A binder for this site on the HIRAN domain-containing protein from Adlercreutzia faces a mixed chemical problem: it must cover nonpolar side chains, find partners for an exposed strand edge, and accommodate charges of both signs nearby. All structures and outcomes here are computed, so read every effect on binding as a prediction.

Target sequence: MANAPKSIRVVENTTVAGTRHVPAMAAIAEGYGKGDRLSLVRDAANPHDGWAVEVRDGADRRIGYVSCECNEFVARLIDGGKSVEGRLTDKEQIGSWTRLVMEVVLND

Starting minibinder, 89 residues: NNDADINPDAPPTSRQVLDLQSGVLEFARKQGLDSIDSDNLVKFVKLAKKEPKYQRVFKKLLRAARKGKLTNSHMAEMARLVREAEAAQ

The two are predicted to dock like this:
């Protein structure tokens, strides 16, 4: 029995970037619910953005990236060995675009 | 010596930024907060990377962060500087 550290929300609201490039995103997202955990996977070798962080769903499918508005902060936490994850906070279908909004939480 | 890499004439290094971020998170845990203002912190780091006048404040906050001694006054100073820089645009 061990006490878990209190989670701290480090980004309150951010849209998952690039969902429009995911095949069948709308159908896939039908299975998502608010509060779902999203994995944040560092993509340090990305030739276009050195701060790239992938967002993956519970099936380990890449569904987008952490927005460039906050990805440097999140990437630094991951690079420093911190445990961070996304948590889905909103899901909206706007025409053909699936808009997914998440918060980022630090667990340790 | 936690201060061995601090050069007032140089922009913040990636390690120094990580240490400040970690210190802010430790401050938040000690205060019982469940969130931090990461937008403000990111903006302050950008200022310190670009403009020498913010580097001295960055180094002060960094020293406090590494010692676990950040205060409400330190956090307020950082927020004020970001507001002032944005108003000067």
């Amino acid at each position: 029995m061990a006490n878990a550290p209190k989670s701290i929300r480090v980004v309150e609201n951010t849209t998952v970037a690039g969902t429009r490039h995911v095949p069948a995103m709308a159908a896939i997202a039908e299975g998502y619910g608010k509060g779902d955990r999203l994995s944040l996977v560092r993509d340090a070798a990305n030739p276009h953005d050195g701060w790239a962080v992938e967002v993956r769903d519970g099936a380990d499918r890449r569904i987008g990236y952490v927005s460039c508005e906050c990805n440097e902060f999140v990437a630094r936490l991951i690079d420093g060995g911190k445990s961070v994850e996304g948590r889905l906070t909103d899901k909206e279908q706007i025409g053909s675009w699936t808009r997914l909004v998440m918060e980022v939480v630090l667990n340790d | 010596n936690n201060d061995a890499d601090i050069n007032p004439d140089a922009p913040p290094t990636s390690r120094q930024v990580l240490d400040l971020q970690s210190g802010v998170l430790e401050f938040a845990r000690k205060q019982g907060l469940d969130s931090i203002d990461s937008d403000n912190l990111v903006k302050f780091v950008k200022l310190a990377k670009k403009e020498p006048k913010y580097q001295r404040v960055f180094k002060k906050l960094l020293r406090a962060a590494r010692k676990g001694k950040l205060t409400n006054s330190h956090m307020a100073e950082m927020a004020r500087l970001v507001r002032e820089a944005e108003a000067a645009q």

At the start, the binder's first helix lies against target Phe73, Arg76 and Leu106. The following loop pairs its backbone with target Arg9, and the second helix also meets target Phe73. Each round alters the baseline, the best design so far. Residues belong to the binder unless marked as the target's.

Q: What does Val17Ile + Leu33Glu do to the starting design?

A: The ranking is essentially unchanged, so the start remains the baseline. In the first helix, Ile17 rests against target Arg76 as valine does, and nearby Ser14 gains a hydrogen bond to that arginine. Loop position 33 only grazes target Ile8 with either side chain, which may explain why a charge is tolerated.

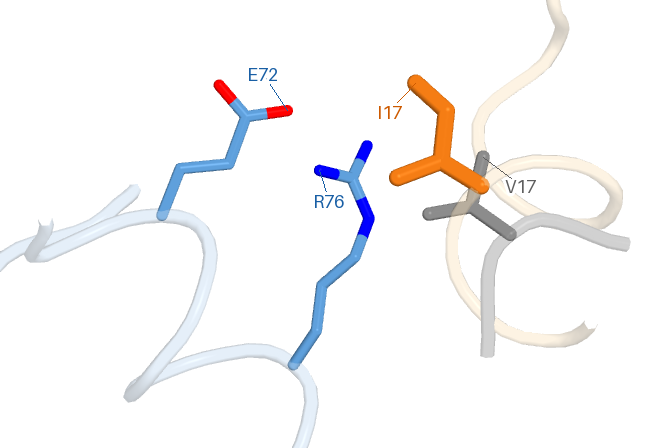
Val17Ile beside target Glu72 and Arg76, with the old side chain gray, the new one orange and target residues blue. Only one of the repeated predictions is pictured each time, with dashes for its possible hydrogen bonds; some don't hold up in repeat predictions, and the text doesn't count them.

Q: How does Val17Ile + Val42Ile compare?

A: It outperforms the start in silico and becomes the baseline. In the second helix, Ile42 keeps valine's contact with target Phe73 and also reaches target Cys70, while Ile17 again lies on target Arg76. The extra carbon at 42 plausibly fills space beside the aromatic ring, although neither substitution is tested alone.

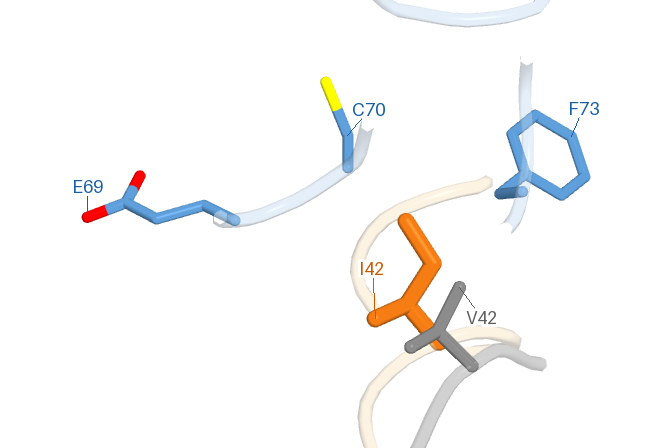
Val42Ile with target Glu69, Cys70 and Phe73.

Q: What happens with Ser14Arg + Ser38Lys?

A: Predicted binding is far weaker. In the baseline, Ser14 hydrogen-bonds to target Arg76, while Ser38, in the second helix, bonds to the backbone of target Val10 and touches target Phe73. The variant cannot be placed reliably, so its contacts are unknown. Charge repulsion at 14 and crowding at 38 are both possible causes.

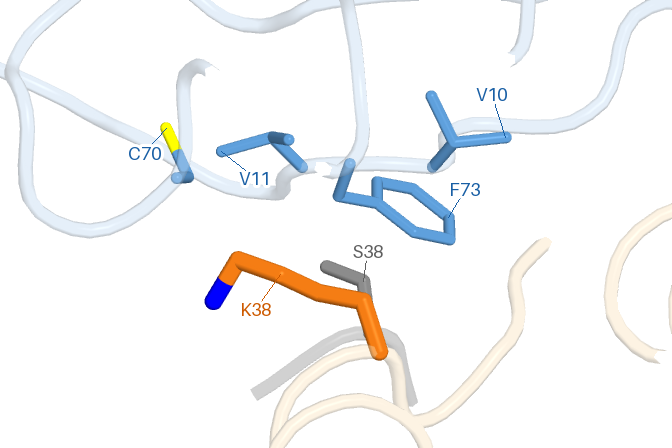
Ser38Lys with target Val10, Val11, Cys70 and Phe73.

Q: How does Leu25Ile, in the first helix, fare?

A: Predicted affinity rises sharply, making this the baseline. Leucine contacts target Leu106, whereas isoleucine meets target Ile8, Val10 and Leu77. The two are isomers, so the gain probably comes from shape: branching nearer the backbone seems to suit this nonpolar patch between strand and helix. Elsewhere, Leu18 picks up target Leu77, and Asp34 forms a salt bridge with target Arg9.

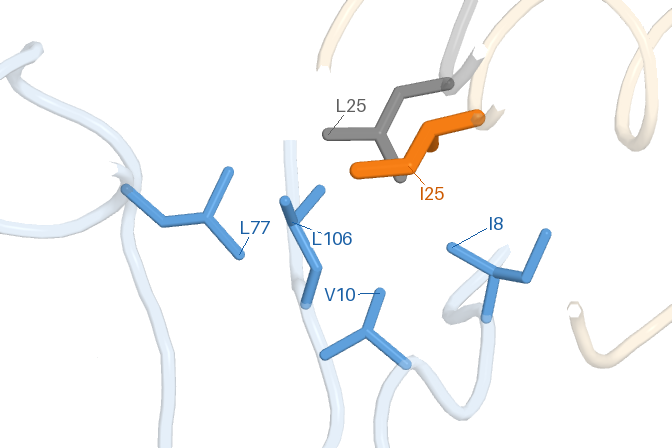
Leu25Ile among target Ile8, Val10, Leu77 and Leu106.

Q: And Ala28Phe, one turn further along?

A: It ranks worse than the baseline. Alanine only brushes target Ile8, and the much larger phenylalanine does no more. The Asp34 salt bridge to target Arg9 disappears, but other contacts form, so the cause is unclear. The ring may add bulk without burying useful surface.

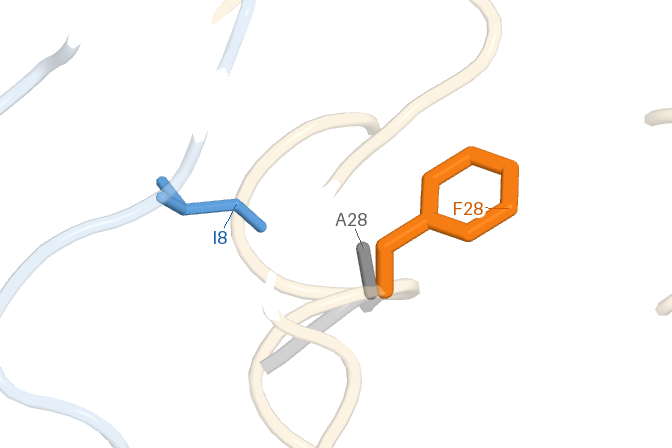
Ala28Phe near target Ile8.

Q: What is the effect of Ser14Asp + Gln21Arg?

A: Predicted affinity holds about level, and the baseline stays. Asp14 turns the hydrogen bond with target Arg76 into a salt bridge. Arg21, also in the first helix, still touches target Phe73 but gives up glutamine's bond to its backbone. It pairs with target Glu72, which Lys49 releases, and sits near the like charge of target Arg76. These gains and costs may cancel.

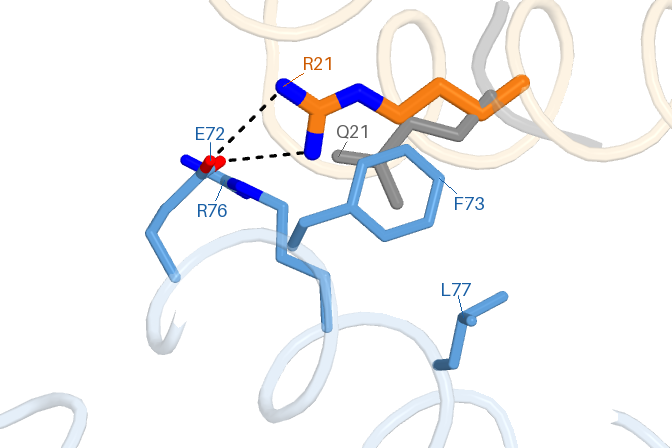
Gln21Arg with target Glu72, Phe73, Arg76 and Leu77.

Q: Where does Lys46Arg, in the second helix, rank?

A: About level with the baseline, and it is not kept. Lysine scarcely reaches target Glu69, while arginine hydrogen-bonds to its backbone. A bond at the rim competes with water, so it may be worth little.

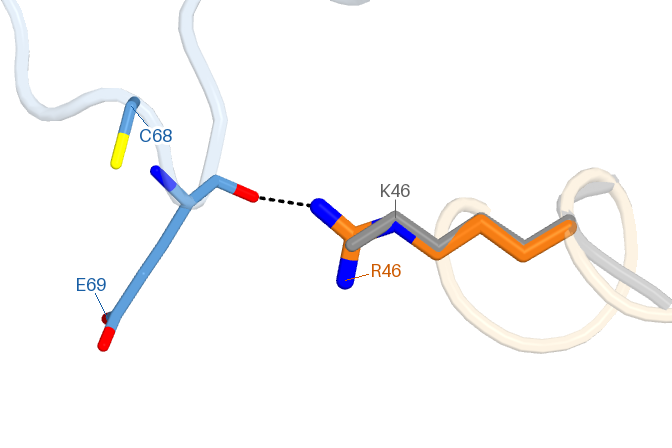
Lys46Arg near target Cys68 and Glu69.

Q: What comes of Leu33Trp + Asp34Arg in the loop?

A: The pair underperforms in silico. Tryptophan, like leucine, makes only glancing contact with target Ile8. Arg34 preserves the backbone hydrogen bond to target Arg9 but forfeits the salt bridge, and Ser35 loses its bond to target Glu12. Poorly buried bulk or the charge reversal could be responsible; this round cannot separate them.

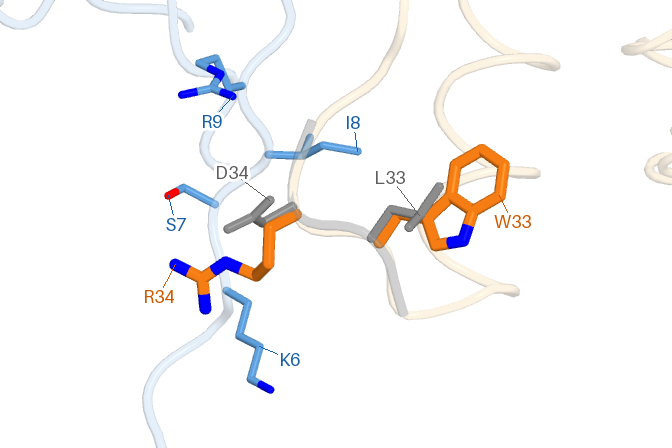
Leu33Trp + Asp34Arg alongside target Lys6, Ser7, Ile8 and Arg9.

Q: How does the design respond to Ser22Leu?

A: It ranks better, and the substitution joins the baseline. Serine in this first-helix position hardly meets target Lys82, whereas leucine settles against it. Lysine has a long hydrocarbon stem beneath its charge, which likely offers leucine a nonpolar surface. Ile25 also gains contact with target Leu106.

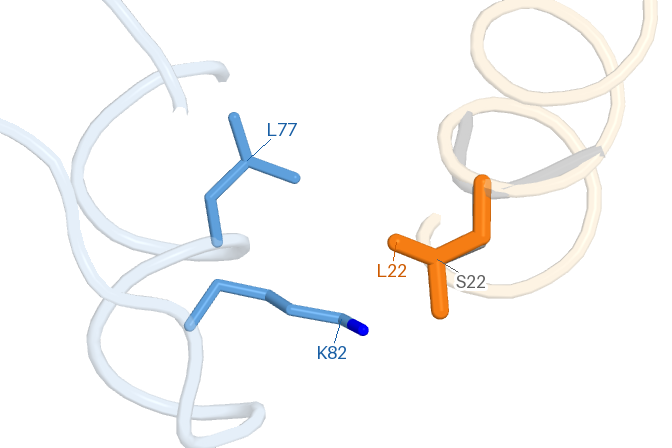
Ser22Leu with target Leu77 and Lys82.

Q: What about Ser35Trp + Leu41Ile?

A: Predicted binding is much the same, so neither is retained. In the loop, Trp35 lies against target Arg9 and Glu12 as serine does, but lacks the hydrogen bond to the glutamate. In the second helix, Ile41 keeps leucine's contact with target Phe73. Neither finds a new partner, which is consistent with the tie.

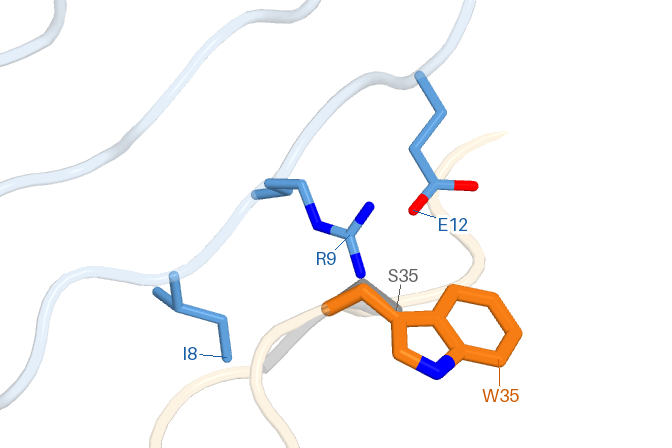
Ser35Trp with target Ile8, Arg9 and Glu12.

Q: What follows from Ile25Asn?

A: Predicted affinity falls steeply. The baseline's Ile25 nestles among target Val10, Leu77 and Leu106, and with asparagine the model finds no dependable bound arrangement. An amide here would probably shed water without finding replacement hydrogen bonds. As a lone substitution, it points to position 25 as a nonpolar anchor.

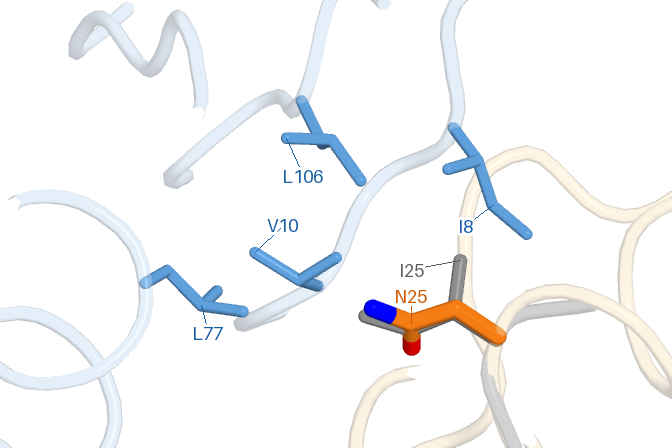
Ile25Asn, laid onto the earlier design's pose, with target Ile8, Val10, Leu77 and Leu106.

Q: How does Ser38Val compare with the baseline?

A: The two rank alike, and serine stays. Valine cannot make the hydroxyl's bond to the backbone of target Val10, but it touches target Val11 and maintains contact with target Phe73. A little extra packing may compensate for the missing bond.

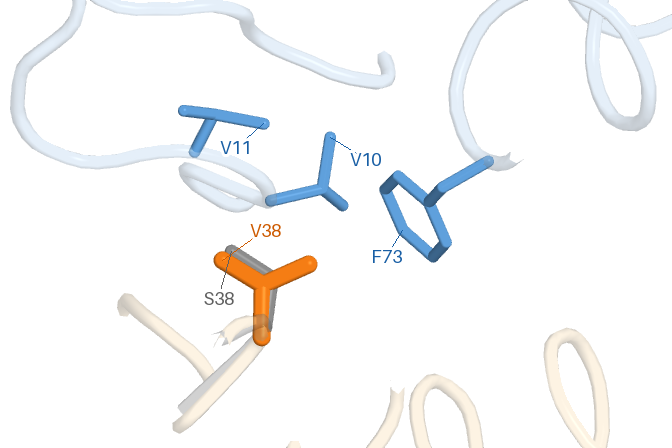
Ser38Val with target Val10, Val11 and Phe73.

Q: What does Asp34Lys + Ser38Thr bring?

A: No appreciable change in predicted affinity, and the baseline stands. Threonine reproduces serine's bond to the target Val10 backbone and its contact with target Phe73. Lys34 loses the salt bridge to target Arg9 while keeping the backbone pairing, suggesting that a positive charge at 34 can be tolerated.

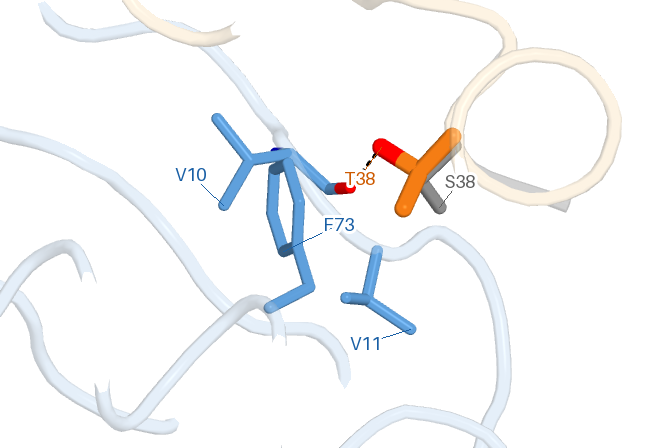
Ser38Thr with target Val10, Val11 and Phe73.

Q: How does Arg29Lys + Lys49Arg turn out?

A: Predicted binding is about as strong as before, and neither substitution is carried forward. In the first helix, Arg29 hydrogen-bonds to the backbones of target Lys6 and Asp108 and leans on target Ile8; lysine keeps all but the bond to target Lys6. Nearby Ile25 also loses touch with target Leu106. In the second helix, Arg49 forms the same salt bridge with target Glu72 as lysine and stays close to the positive charge of target Arg76. Both substitutions conserve charge and most contacts, which probably accounts for the similar ranking.

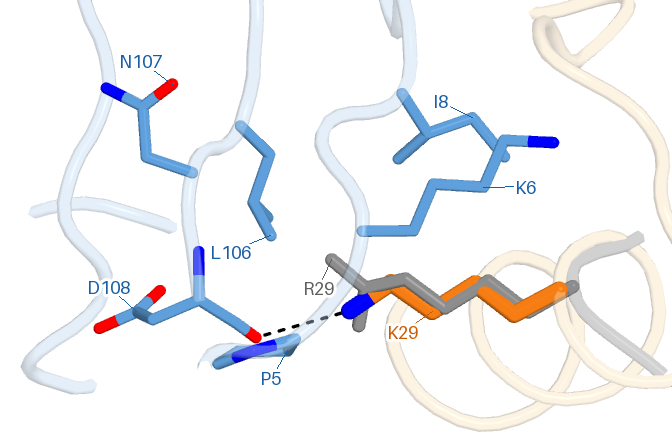
Arg29Lys with target Pro5, Lys6, Ile8, Leu106, Asn107 and Asp108.

Q: How does Lys67Arg, in the third helix, perform?

A: It ties with the baseline in silico and is set aside. Neither side chain has a lasting contact with the target, and the charge is conserved, so the interface presumably feels little difference.

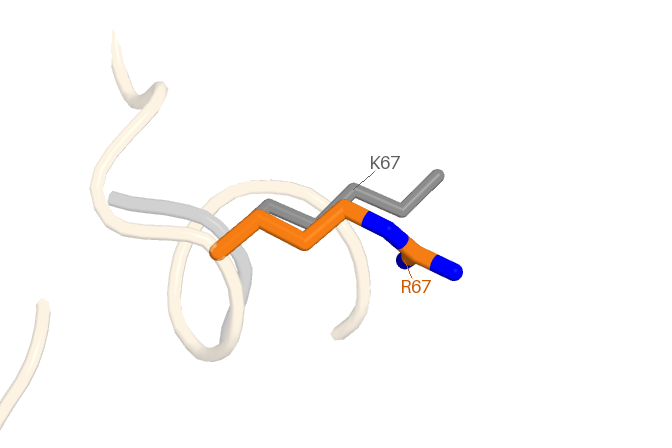
Lys67Arg, with no target residue close enough to draw.

Q: What results from Asp34Thr?

A: The ranking hardly moves, and aspartate is retained. Threonine drops the salt bridge with target Arg9, but the hydrogen bond between their backbones persists. This single substitution suggests that the charge pair contributes little, so its loss alone is unlikely to explain the results for Ala28Phe or Leu33Trp + Asp34Arg.

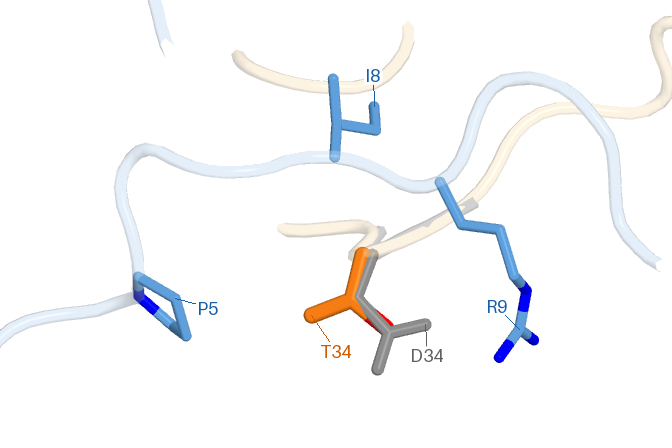
Asp34Thr near target Pro5, Ile8 and Arg9.

Q: Where does Gln21Tyr leave the design?

A: At about the same predicted affinity, with the baseline unchanged. Tyrosine contacts target Phe73 and Arg76 as glutamine does, without the hydrogen bond to the target Phe73 backbone. Its flat ring may make up the difference through packing.

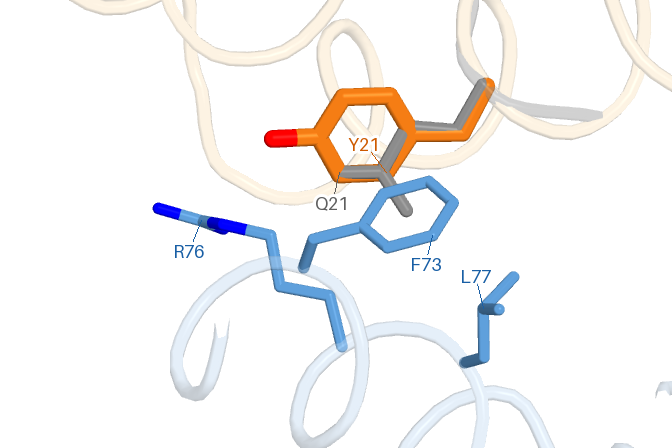
Gln21Tyr with target Phe73, Arg76 and Leu77.

Q: And Gln21Trp + Ser38Met?

A: This pair ranks far worse. Trp21 still lies on target Phe73 and Arg76, and Met38 touches target Val11, Cys70 and Phe73. However, both positions lose their hydrogen bonds to the target backbone, and Ile25 loses target Leu77. Each bond is dispensable in earlier rounds, so losing both, or crowding target Phe73 with larger neighbors, may be the cost. Neither substitution can be blamed alone.

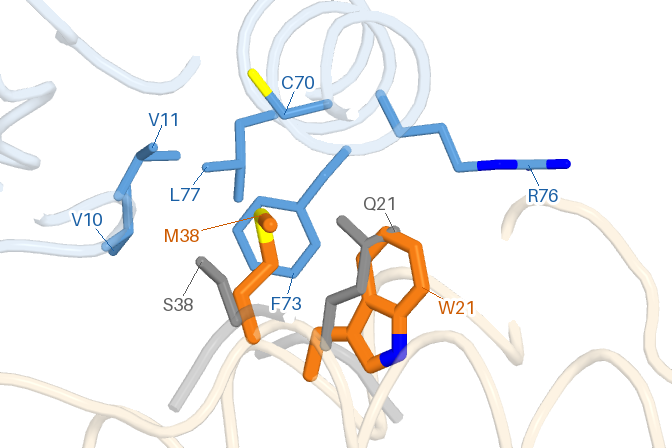
Gln21Trp + Ser38Met with target Val10, Val11, Cys70, Phe73, Arg76 and Leu77.

The best design overall carries Val17Ile + Ser22Leu + Leu25Ile + Val42Ile. It ranks far better than the start, and its interface is modeled with confidence.

Final sequence: NNDADINPDAPPTSRQILDLQLGVIEFARKQGLDSIDSDNLIKFVKLAKKEPKYQRVFKKLLRAARKGKLTNSHMAEMARLVREAEAAQ

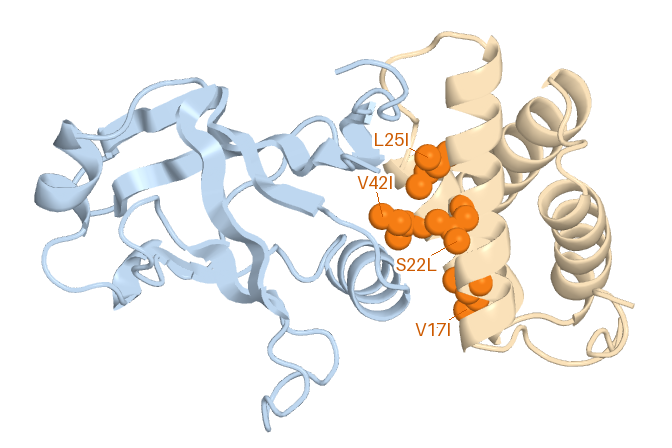
The whole final complex, with the target pale blue, the binder pale orange and side chains that differ from the start as orange spheres.

For this target, the predictions favor well-fitted aliphatic side chains. Position 25 matters most clearly, with isoleucine preferred against target Val10, Leu77 and Leu106. Leucine at 22 covers target Lys82, and isoleucines at 17 and 42, favored as a pair, meet target Arg76, Cys70 and Phe73. Gln21, Ile36 and Leu41 also surround target Phe73, while the backbone at 34 and 36 pairs with target Arg9. Position 38 accepts compact serine, threonine or valine.

Extra polar contacts at the rim bring little predicted benefit. The models argue against a polar amide at 25, phenylalanine at 28, tryptophan at 33 combined with arginine at 34, and long side chains at 38 combined with large ones at 14 or 21.